# Shaping a nanobody against a DUF6265 domain

The site on this DUF6265 domain-containing protein from Bacteroidota mixes aromatic and aliphatic side chains with charged ones, mostly on β-strands. A nanobody must cover the greasy surface without leaving buried polar groups unpaired. All structures and binding effects here, however plausible, are computed rather than measured.

Target: MNRFNTFFTLLLIAAATVSCQTPFRHNSALETLAPIEGVWEATGNTIFYEQWKLTPDSGYVGYAYSINNGTDTMFSEKLRIAQVDDSVYYQAIVHRQNQGRRVSFALVEYNKNHWVFENPAHDYPNRITYRIDENNRLYTRVENMEGKKVIEFSFRKINQ

Starting nanobody: QVQLQESGGGLVQPGGSLRLSCAASGLTFRIAFASWYRQAPGKERELVATTDNNGGNTQYADSVKGRFTISRDNAKNTVSLQMNSLKPEDTAVYYCNLDLFQFLSLQSYWGQGTQVTVSS

In silico complex, binder last:
């Protein structure tokens, strides 16, 4: 029935050593995203791809695209995950169809294989979730704040 | 270039049935939400039924629940509305709507509409 036993072992040993006075600090959440790097494929009548590459600023640039029946690209989109000040954002790079408006989603929850980005003020989506499982499959989900109007993909990593 | 083509409207007696169909081209249908709206003369356009991108989650206006069924065929890029037990108050122009997920947003596309008339 329950295939996963999740035990939370909370070690409070480091509470006395926490410091937030560093004048420059990499947000460690950004480094947790490294497993998304690569080319990912979700097959079907329309084949969907996501490709993520590390950038020199320790962020990531992403490319999302689809190919219908193996012949024509139906759309493509350039994405970015980057640290701005203390926070990490998932964002579309400016597009003419968005009338030049930036669309950004703040990282609100993460661990080593799961990342949740939100923008409650956006019409749709409001939440974007990436998860990588132990078989190195990438699951992506977008939804509204109520957890409805869901679109999901399951990707396998492909070479190069 | 996106195109939505509705069909299946017409004149029917009360208690009858009609099936509306909407064929879509020029877009990635599998990442679109599909809905039917209607507009009666002198009234605002209202949502009739909506379905998610895989057809598993549907919602209906209270006035049509149990009588209307929305469905989609992602292989054929079509969305349909089966309308049973039709009433005169169902008389309206029915519009196909697709909300395509693209560029981290939804882009709406609309058909031209098909007339449904329920009268004795």
């Amino acid at each position: 029935m329950n295939r996963f036993n999740t035990f939370f072992t909370l070690l409070l040993i480091a509470a006395a050593t926490v410091s937030c006075q560093t004048p420059f600090r990499h947000n460690s959440a950004l480094e947790t995203l490294a497993p998304i790097e690569g080319v990912w494929e979700a097959t079907g009548n329309t084949i969907f791809y996501e490709q993520w590459k590390l950038t020199p600023d320790s962020g990531y640039v992403g490319y999302a695209y689809s190919i219908n029946n193996g012949t024509d690209t139906m759309f493509s989109e350039k994405l970015r995950i980057a640290q701005v000040d203390d926070s990490v954002y998932y964002q579309a790079i400016v597009h003419r169809q968005n009338q030049g408006r930036r669309v950004s989603f703040a990282l609100v929850e993460y661990n080593k294989n799961h990342w949740v980005f939100e923008n409650p003020a956006h019409d749709y989506p409001n939440r974007i979730t990436y998860r990588i499982d132990e078989n190195n499959r990438l699951y992506t989900r977008v939804e509204n704040m109520e957890g409805k109007k869901v679109i999901e993909f399951s990707f396998r990593k492909i070479n190069q | 270039q996106v195109q939505l083509q509705e069909s299946g409207g017409g004149l029917v007696q009360p208690g009858g049935s009609l099936r509306l169909s909407c064929a879509a081209s020029g877009l990635t249908f599998r990442i679109a939400f599909a809905s039917w709206y209607r507009q009666a003369p002198g009234k605002e356009r209202e949502l009739v039924a909506t379905t998610d991108n895989n057809g598993g989650n549907t919602q209906y206006a209270d006035s049509v629940k149990g009588r209307f069924t929305i469905s989609r065929d992602n292989a054929k890029n079509t969305v349909s509305l089966q309308m049973n037990s039709l009433k005169p108050e169902d008389t309206a122009v029915y519009y196909c709507n697709l909300d395509l997920f693209q560029f981290l947003s939804l882009q709406s596309y609309w058909g031209q509409g098909t007339q449904v008339t329920v009268s004795s």

Numbering is sequential along each chain, not by an antibody scheme. Swaps are always in the binder and are made on the incumbent, the best design so far.

## Step 1

R to L at position 30, Q to L at 102 and F to H at 103 alter contacts with target F48, F75 and E77, respectively. The trio is predicted to impair binding severely. No reliable pose emerges, so the cause is unclear.

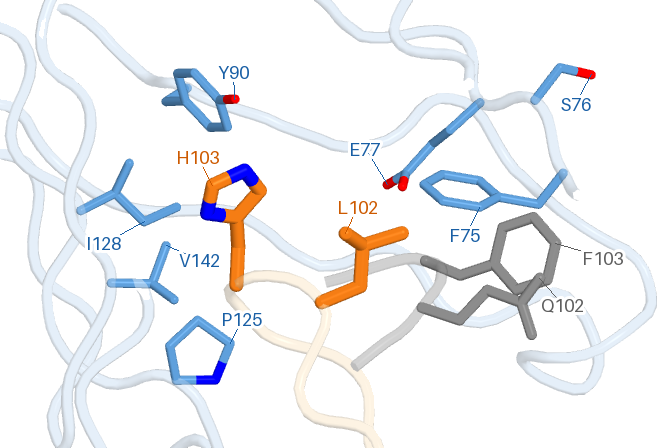
F to H at 103 and Q to L at 102, overlaid on the incumbent's pose near target F75 and E77, with old side chains gray, new ones orange and target residues blue. Each close-up shows one of several predicted models, with close polar atoms joined by dashes; the description keeps to bonds found in a majority of the models.

## Step 2

T to E at position 28 and F to E at 33 accompany F to Y at 103. The threonine touches target F48, and binder F33 lies against target Y124, K149 and I151. This variant comes out far behind in the prediction, with no dependable placement. Burying charge may be costly.

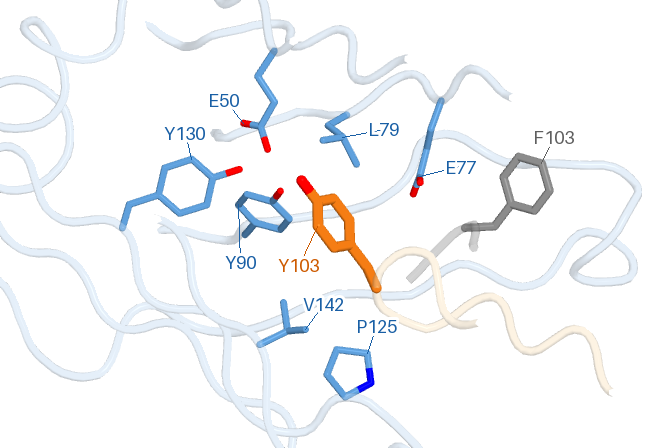
F to Y at 103, overlaid on the incumbent's pose near target E77, L79 and Y90.

## Step 3

The swaps are R to Y at position 30, I to Y at 31 and Q to L at 102, whose original residues cover target F48, F153 and F75. Together they are expected to hurt. Positions 31 and 102 keep their partners, but binder Y30 moves to target F153 and binder T28 leaves target F48. Thinner coverage of that ring may contribute.

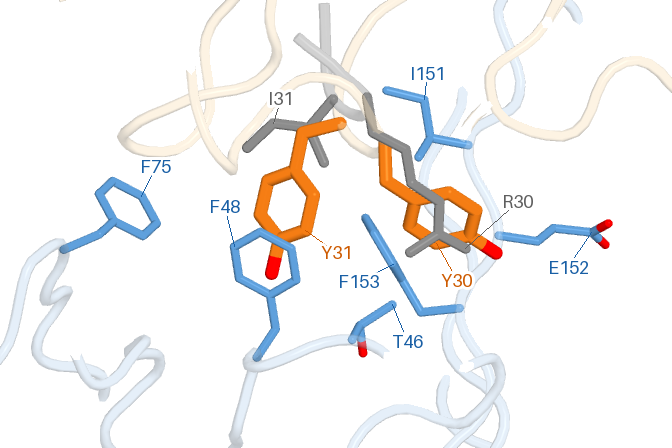
R to Y at 30 and I to Y at 31 beside target F48 and F153.

## Step 4

I to V at position 31, F to L at 101 and L to Y at 104 change residues resting on target F48, Y124 and Y90, respectively. The combination is predicted to impair binding greatly. New contacts are uncertain, though tyrosine may crowd the leucine's space.

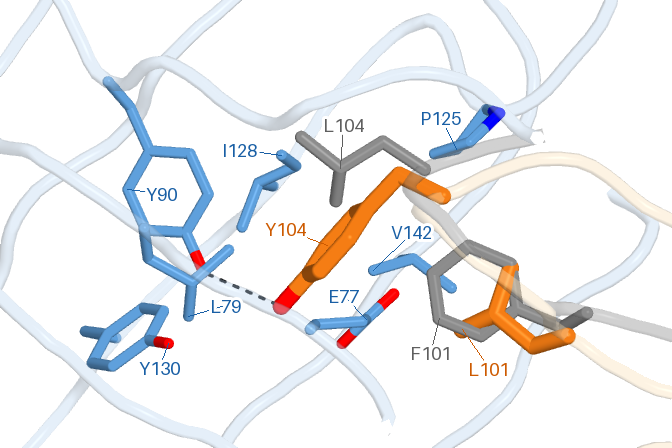
L to Y at 104 and F to L at 101 near target Y90 and P125.

## Step 5

L to V at position 27 and S to D at 105 affect peripheral residues, while F to I at 33 removes the ring beside target Y124. The set is expected to hurt badly, and its docking is unresolved. Isoleucine may be a poor substitute for a flat aromatic face.

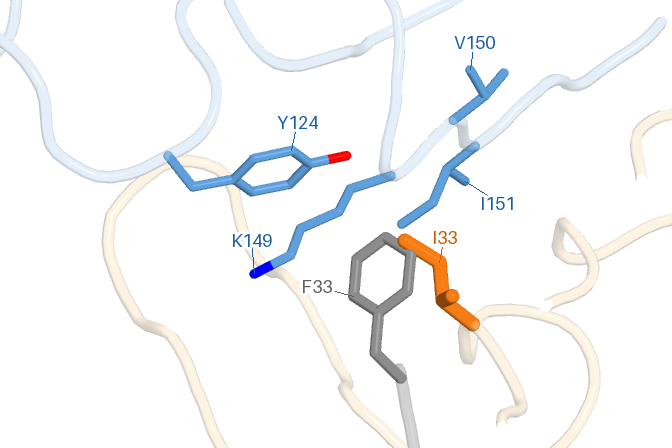
F to I at 33 beside target Y124, K149 and I151.

## Step 6

Q to R at position 102, L to M at 104 and L to V at 106 rework the CDR3 loop where it meets target F75, Y90 and Y124. In the prediction, the result falls far behind. Without a trustworthy pose, contacts cannot explain why.

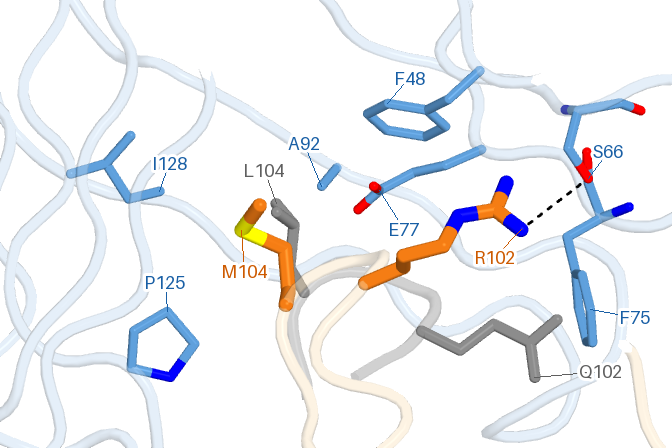
L to M at 104 and Q to R at 102 near target F75, E77 and A92.

## Step 7

F to Y at position 33 and N to Y at 53 enlarge neighbors of target I151, and S to L at 105 replaces a marginal contact. These swaps are predicted to impair binding sharply. The complex is poorly defined, possibly because the added bulk does not fit.

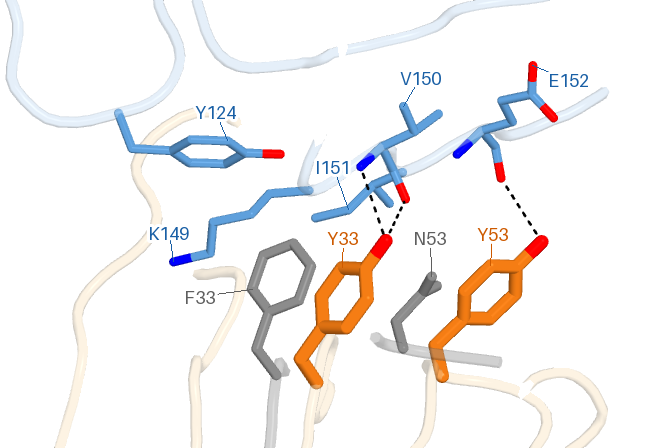
F to Y at 33 and N to Y at 53 around target I151.

## Step 8

F to Y at position 103, L to W at 104 and L to V at 106 replace residues against target E77, Y90 and Y124. They are expected to hurt considerably. No convincing arrangement appears; as in step 4, a ring at 104 may be too large.

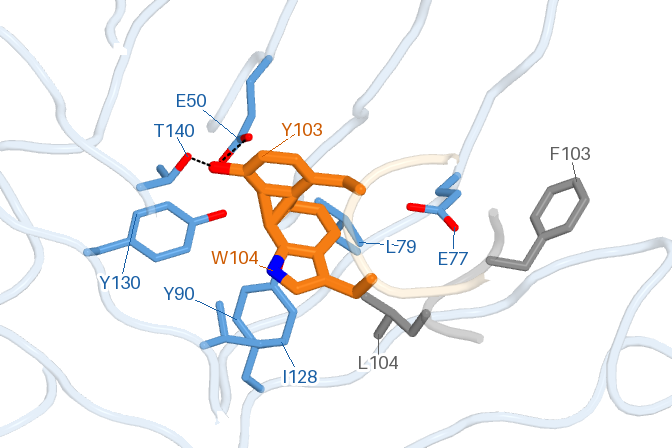
L to W at 104 and F to Y at 103 near target L79, Y90 and Y130.

## Step 9

T to S at position 28, F to P at 33 and S to A at 105 trim residues near target F48 and Y124. The design lands far behind in the prediction, its orientation uncertain. Proline removes both an aromatic ring and a backbone NH, and either could matter.

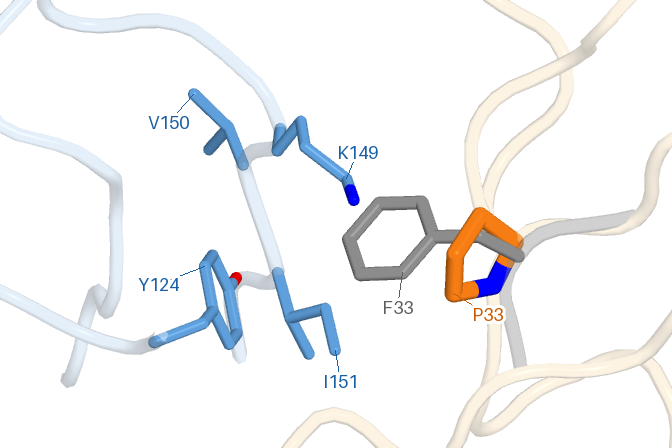
F to P at 33, overlaid on the incumbent's pose beside target Y124 and I151.

## Step 10

F to H at position 33 and N to K at 53 change partners of target I151, alongside S to G at the lightly engaged 105. This is predicted to impair binding substantially. No clear pose results, perhaps because histidine and lysine suit a greasy patch poorly.

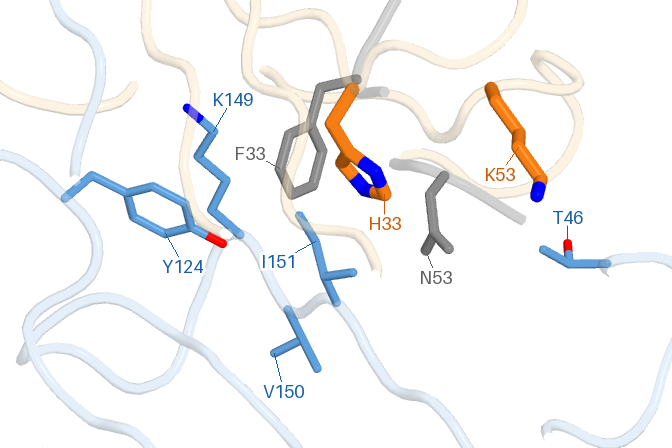
F to H at 33 and N to K at 53 near target K149 and I151.

## Step 11

F to P at position 33 and L to Q at 106 replace neighbors of target Y124, while Q to D at 59 alters a residue grazing target K148. The changes are expected to hurt greatly. Placement is unreliable, plausibly because the target tyrosine loses hydrophobic cover.

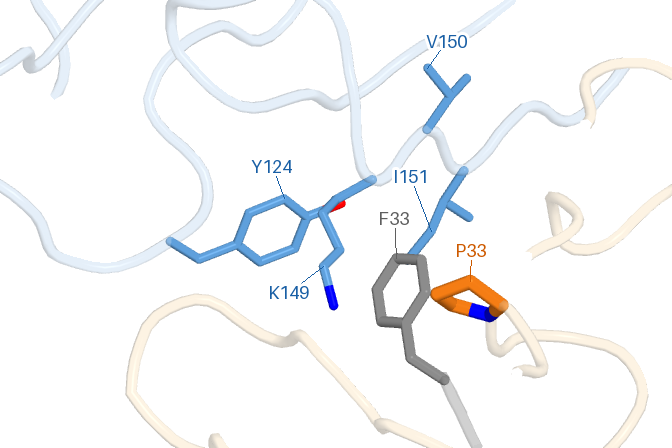
F to P at 33 near target Y124 and K149.

## Step 12

T to Y at position 28, Q to K at 102 and F to R at 103 change contacts with target F48, F75 and E77. The prediction puts this variant far behind, without a credible pose. Positive charge near the target glutamate apparently cannot offset what is lost.

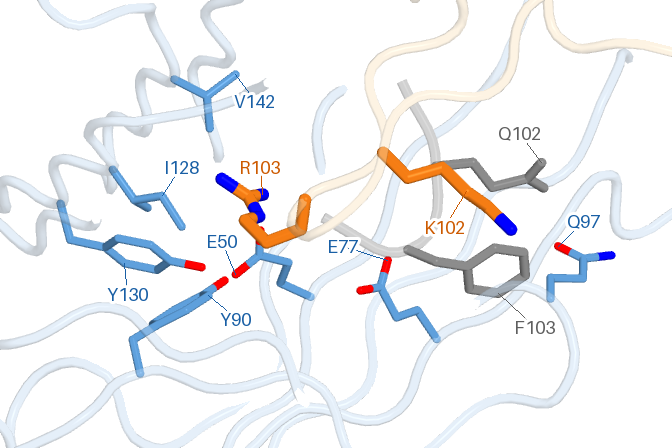
F to R at 103 and Q to K at 102, overlaid on the incumbent's pose near target E50 and E77.

## Step 13

F to Q at position 29 joins L to G at 104 and S to G at 105. Of the old residues, only the leucine is well engaged, against target Y90, A92 and F105. The set is predicted to improve binding, and all three swaps enter the incumbent.

The pose shifts. Binder G104 keeps a backbone hydrogen bond to target E77, while binder F103 settles among target L79, Y90, I128 and V142. Binder L27 gains backbone bonds to target S66 and N68, although binder T28 and I31 leave target F48. Binder Q29 and G105 only brush the surface. The glycines may let CDR3 reseat its phenylalanine, but no swap is tested alone.

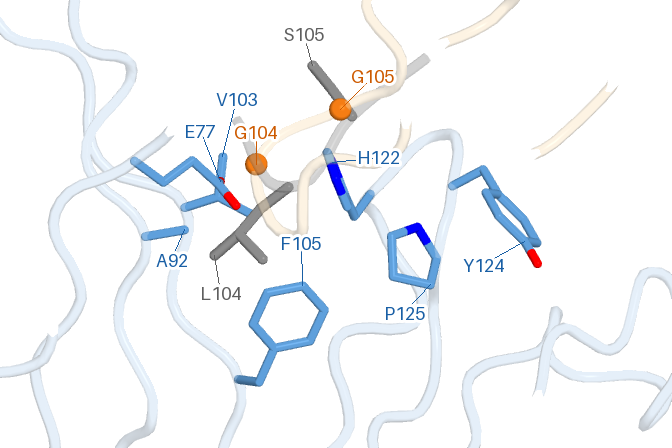
L to G at 104 and S to G at 105 near target E77, H122 and Y124.

## Step 14

G to M at position 104, G to S at 105 and L to V at 106 alter the stretch touching target E77 and Y124. Against the new incumbent, they are expected to hurt severely. The geometry is unresolved; side chains may obstruct a loop shape that glycine permits.

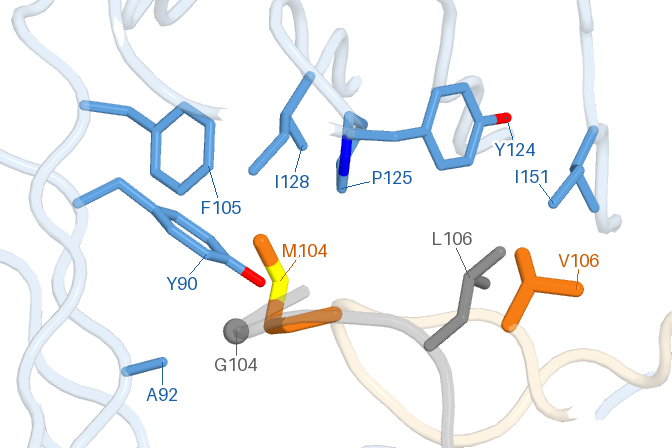
G to M at 104 and L to V at 106 near target Y90 and Y124.

## Step 15

D to I at position 52 accompanies Q to Y at 102 and F to Y at 103. The aspartate skims target V150, the glutamine hydrogen-bonds to target S76, and the phenylalanine occupies the pocket around target L79. The variant comes out far behind in the prediction. Its contacts are indeterminate, though an added hydroxyl may suit that pocket poorly.

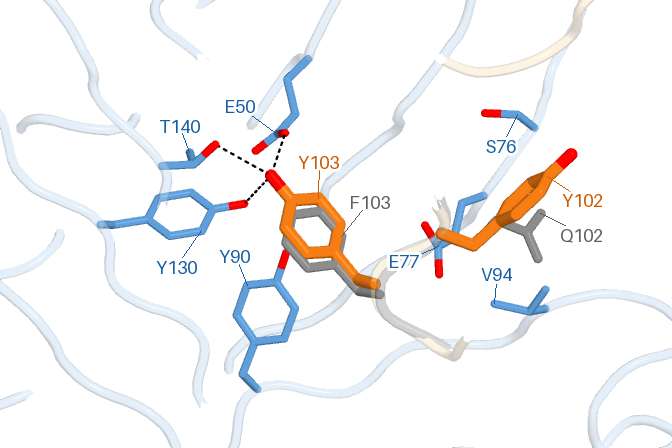
F to Y at 103 and Q to Y at 102 near target S76, E77 and Y90.

## Step 16

A to M at position 34, D to N at 52 and Q to S at 102 replace, respectively, a noncontacting residue, one skimming target V150 and one bonded to target S76. Together they are expected to help, and all are kept.

Binder N52 and N57 now hydrogen-bond to the backbone of target V150, and binder T28 takes over from L27 in bonding to target S66. Binder S102 makes only glancing contact, and M34 nothing steady. Asparagine can donate a hydrogen bond where charged aspartate cannot, a plausible contribution that is not isolated here.

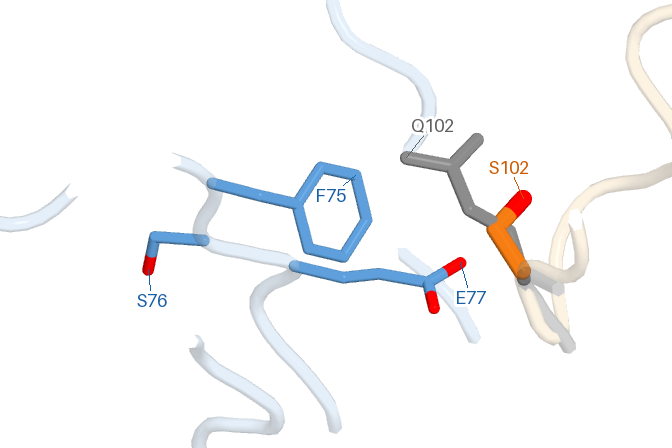
Q to S at 102 beside target F75, S76 and E77.

## Step 17

T to I at position 28 and Q to F at 29 change residues touching target S66, M74 and F75, while G to S at 56 alters an unengaged one. The result is predicted to impair binding. Binder S56 bonds to target E152, but positions 28 and 29 disengage, and binder R30 leaves target F48 and F153. Rearranging CDR1 probably costs more than the new contacts return.

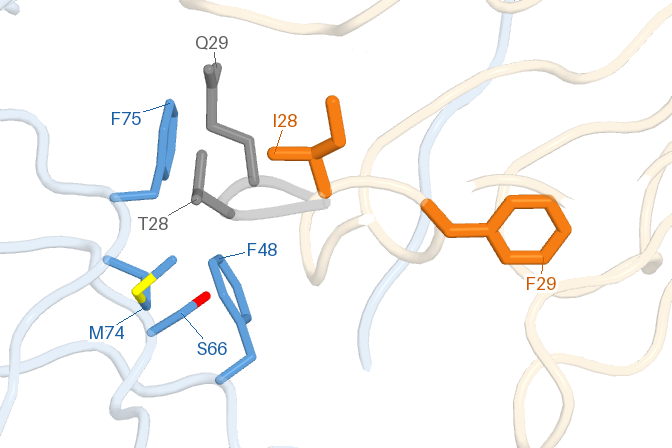
T to I at 28 and Q to F at 29 near target S66, M74 and F75.

## What the target wants

The best design is that of step 16, far ahead of the start in the prediction and with a confidently modelled interface. It carries binder Q29, M34, N52, S102, G104 and G105.

Final nanobody: QVQLQESGGGLVQPGGSLRLSCAASGLTQRIAFMSWYRQAPGKERELVATTNNNGGNTQYADSVKGRFTISRDNAKNTVSLQMNSLKPEDTAVYYCNLDLFSFGGLQSYWGQGTQVTVSS

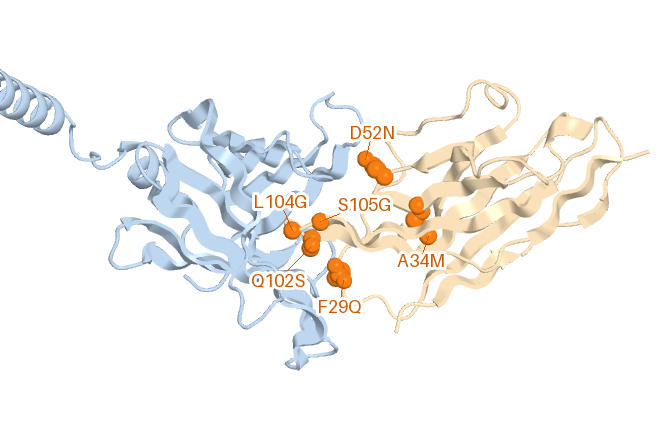
The final complex, with the target pale blue, the binder pale orange and side chains that differ from the start as orange spheres.

The predictions favor a hydrophobic core. Binder F103 sits among target L79, Y90, I128 and V142, while binder F33, F101 and L106 surround target Y124. Glycines are favored at 104 and 105, with the backbone of 103 and 104 bonding to target E77 and H122.

Around this core, neutral amides at binder positions 52, 53, 57 and 59 hydrogen-bond to the backbone of target K148, V150 and E152. Binder T28, Q29 and R30 cover target M74, F75, F48 and F153.

The predictions disfavor every variant that replaces binder F33, F101, F103 or L106, or puts methionine or an aromatic residue at 104. Because swaps always come in groups, these warnings apply most firmly to the combinations tried.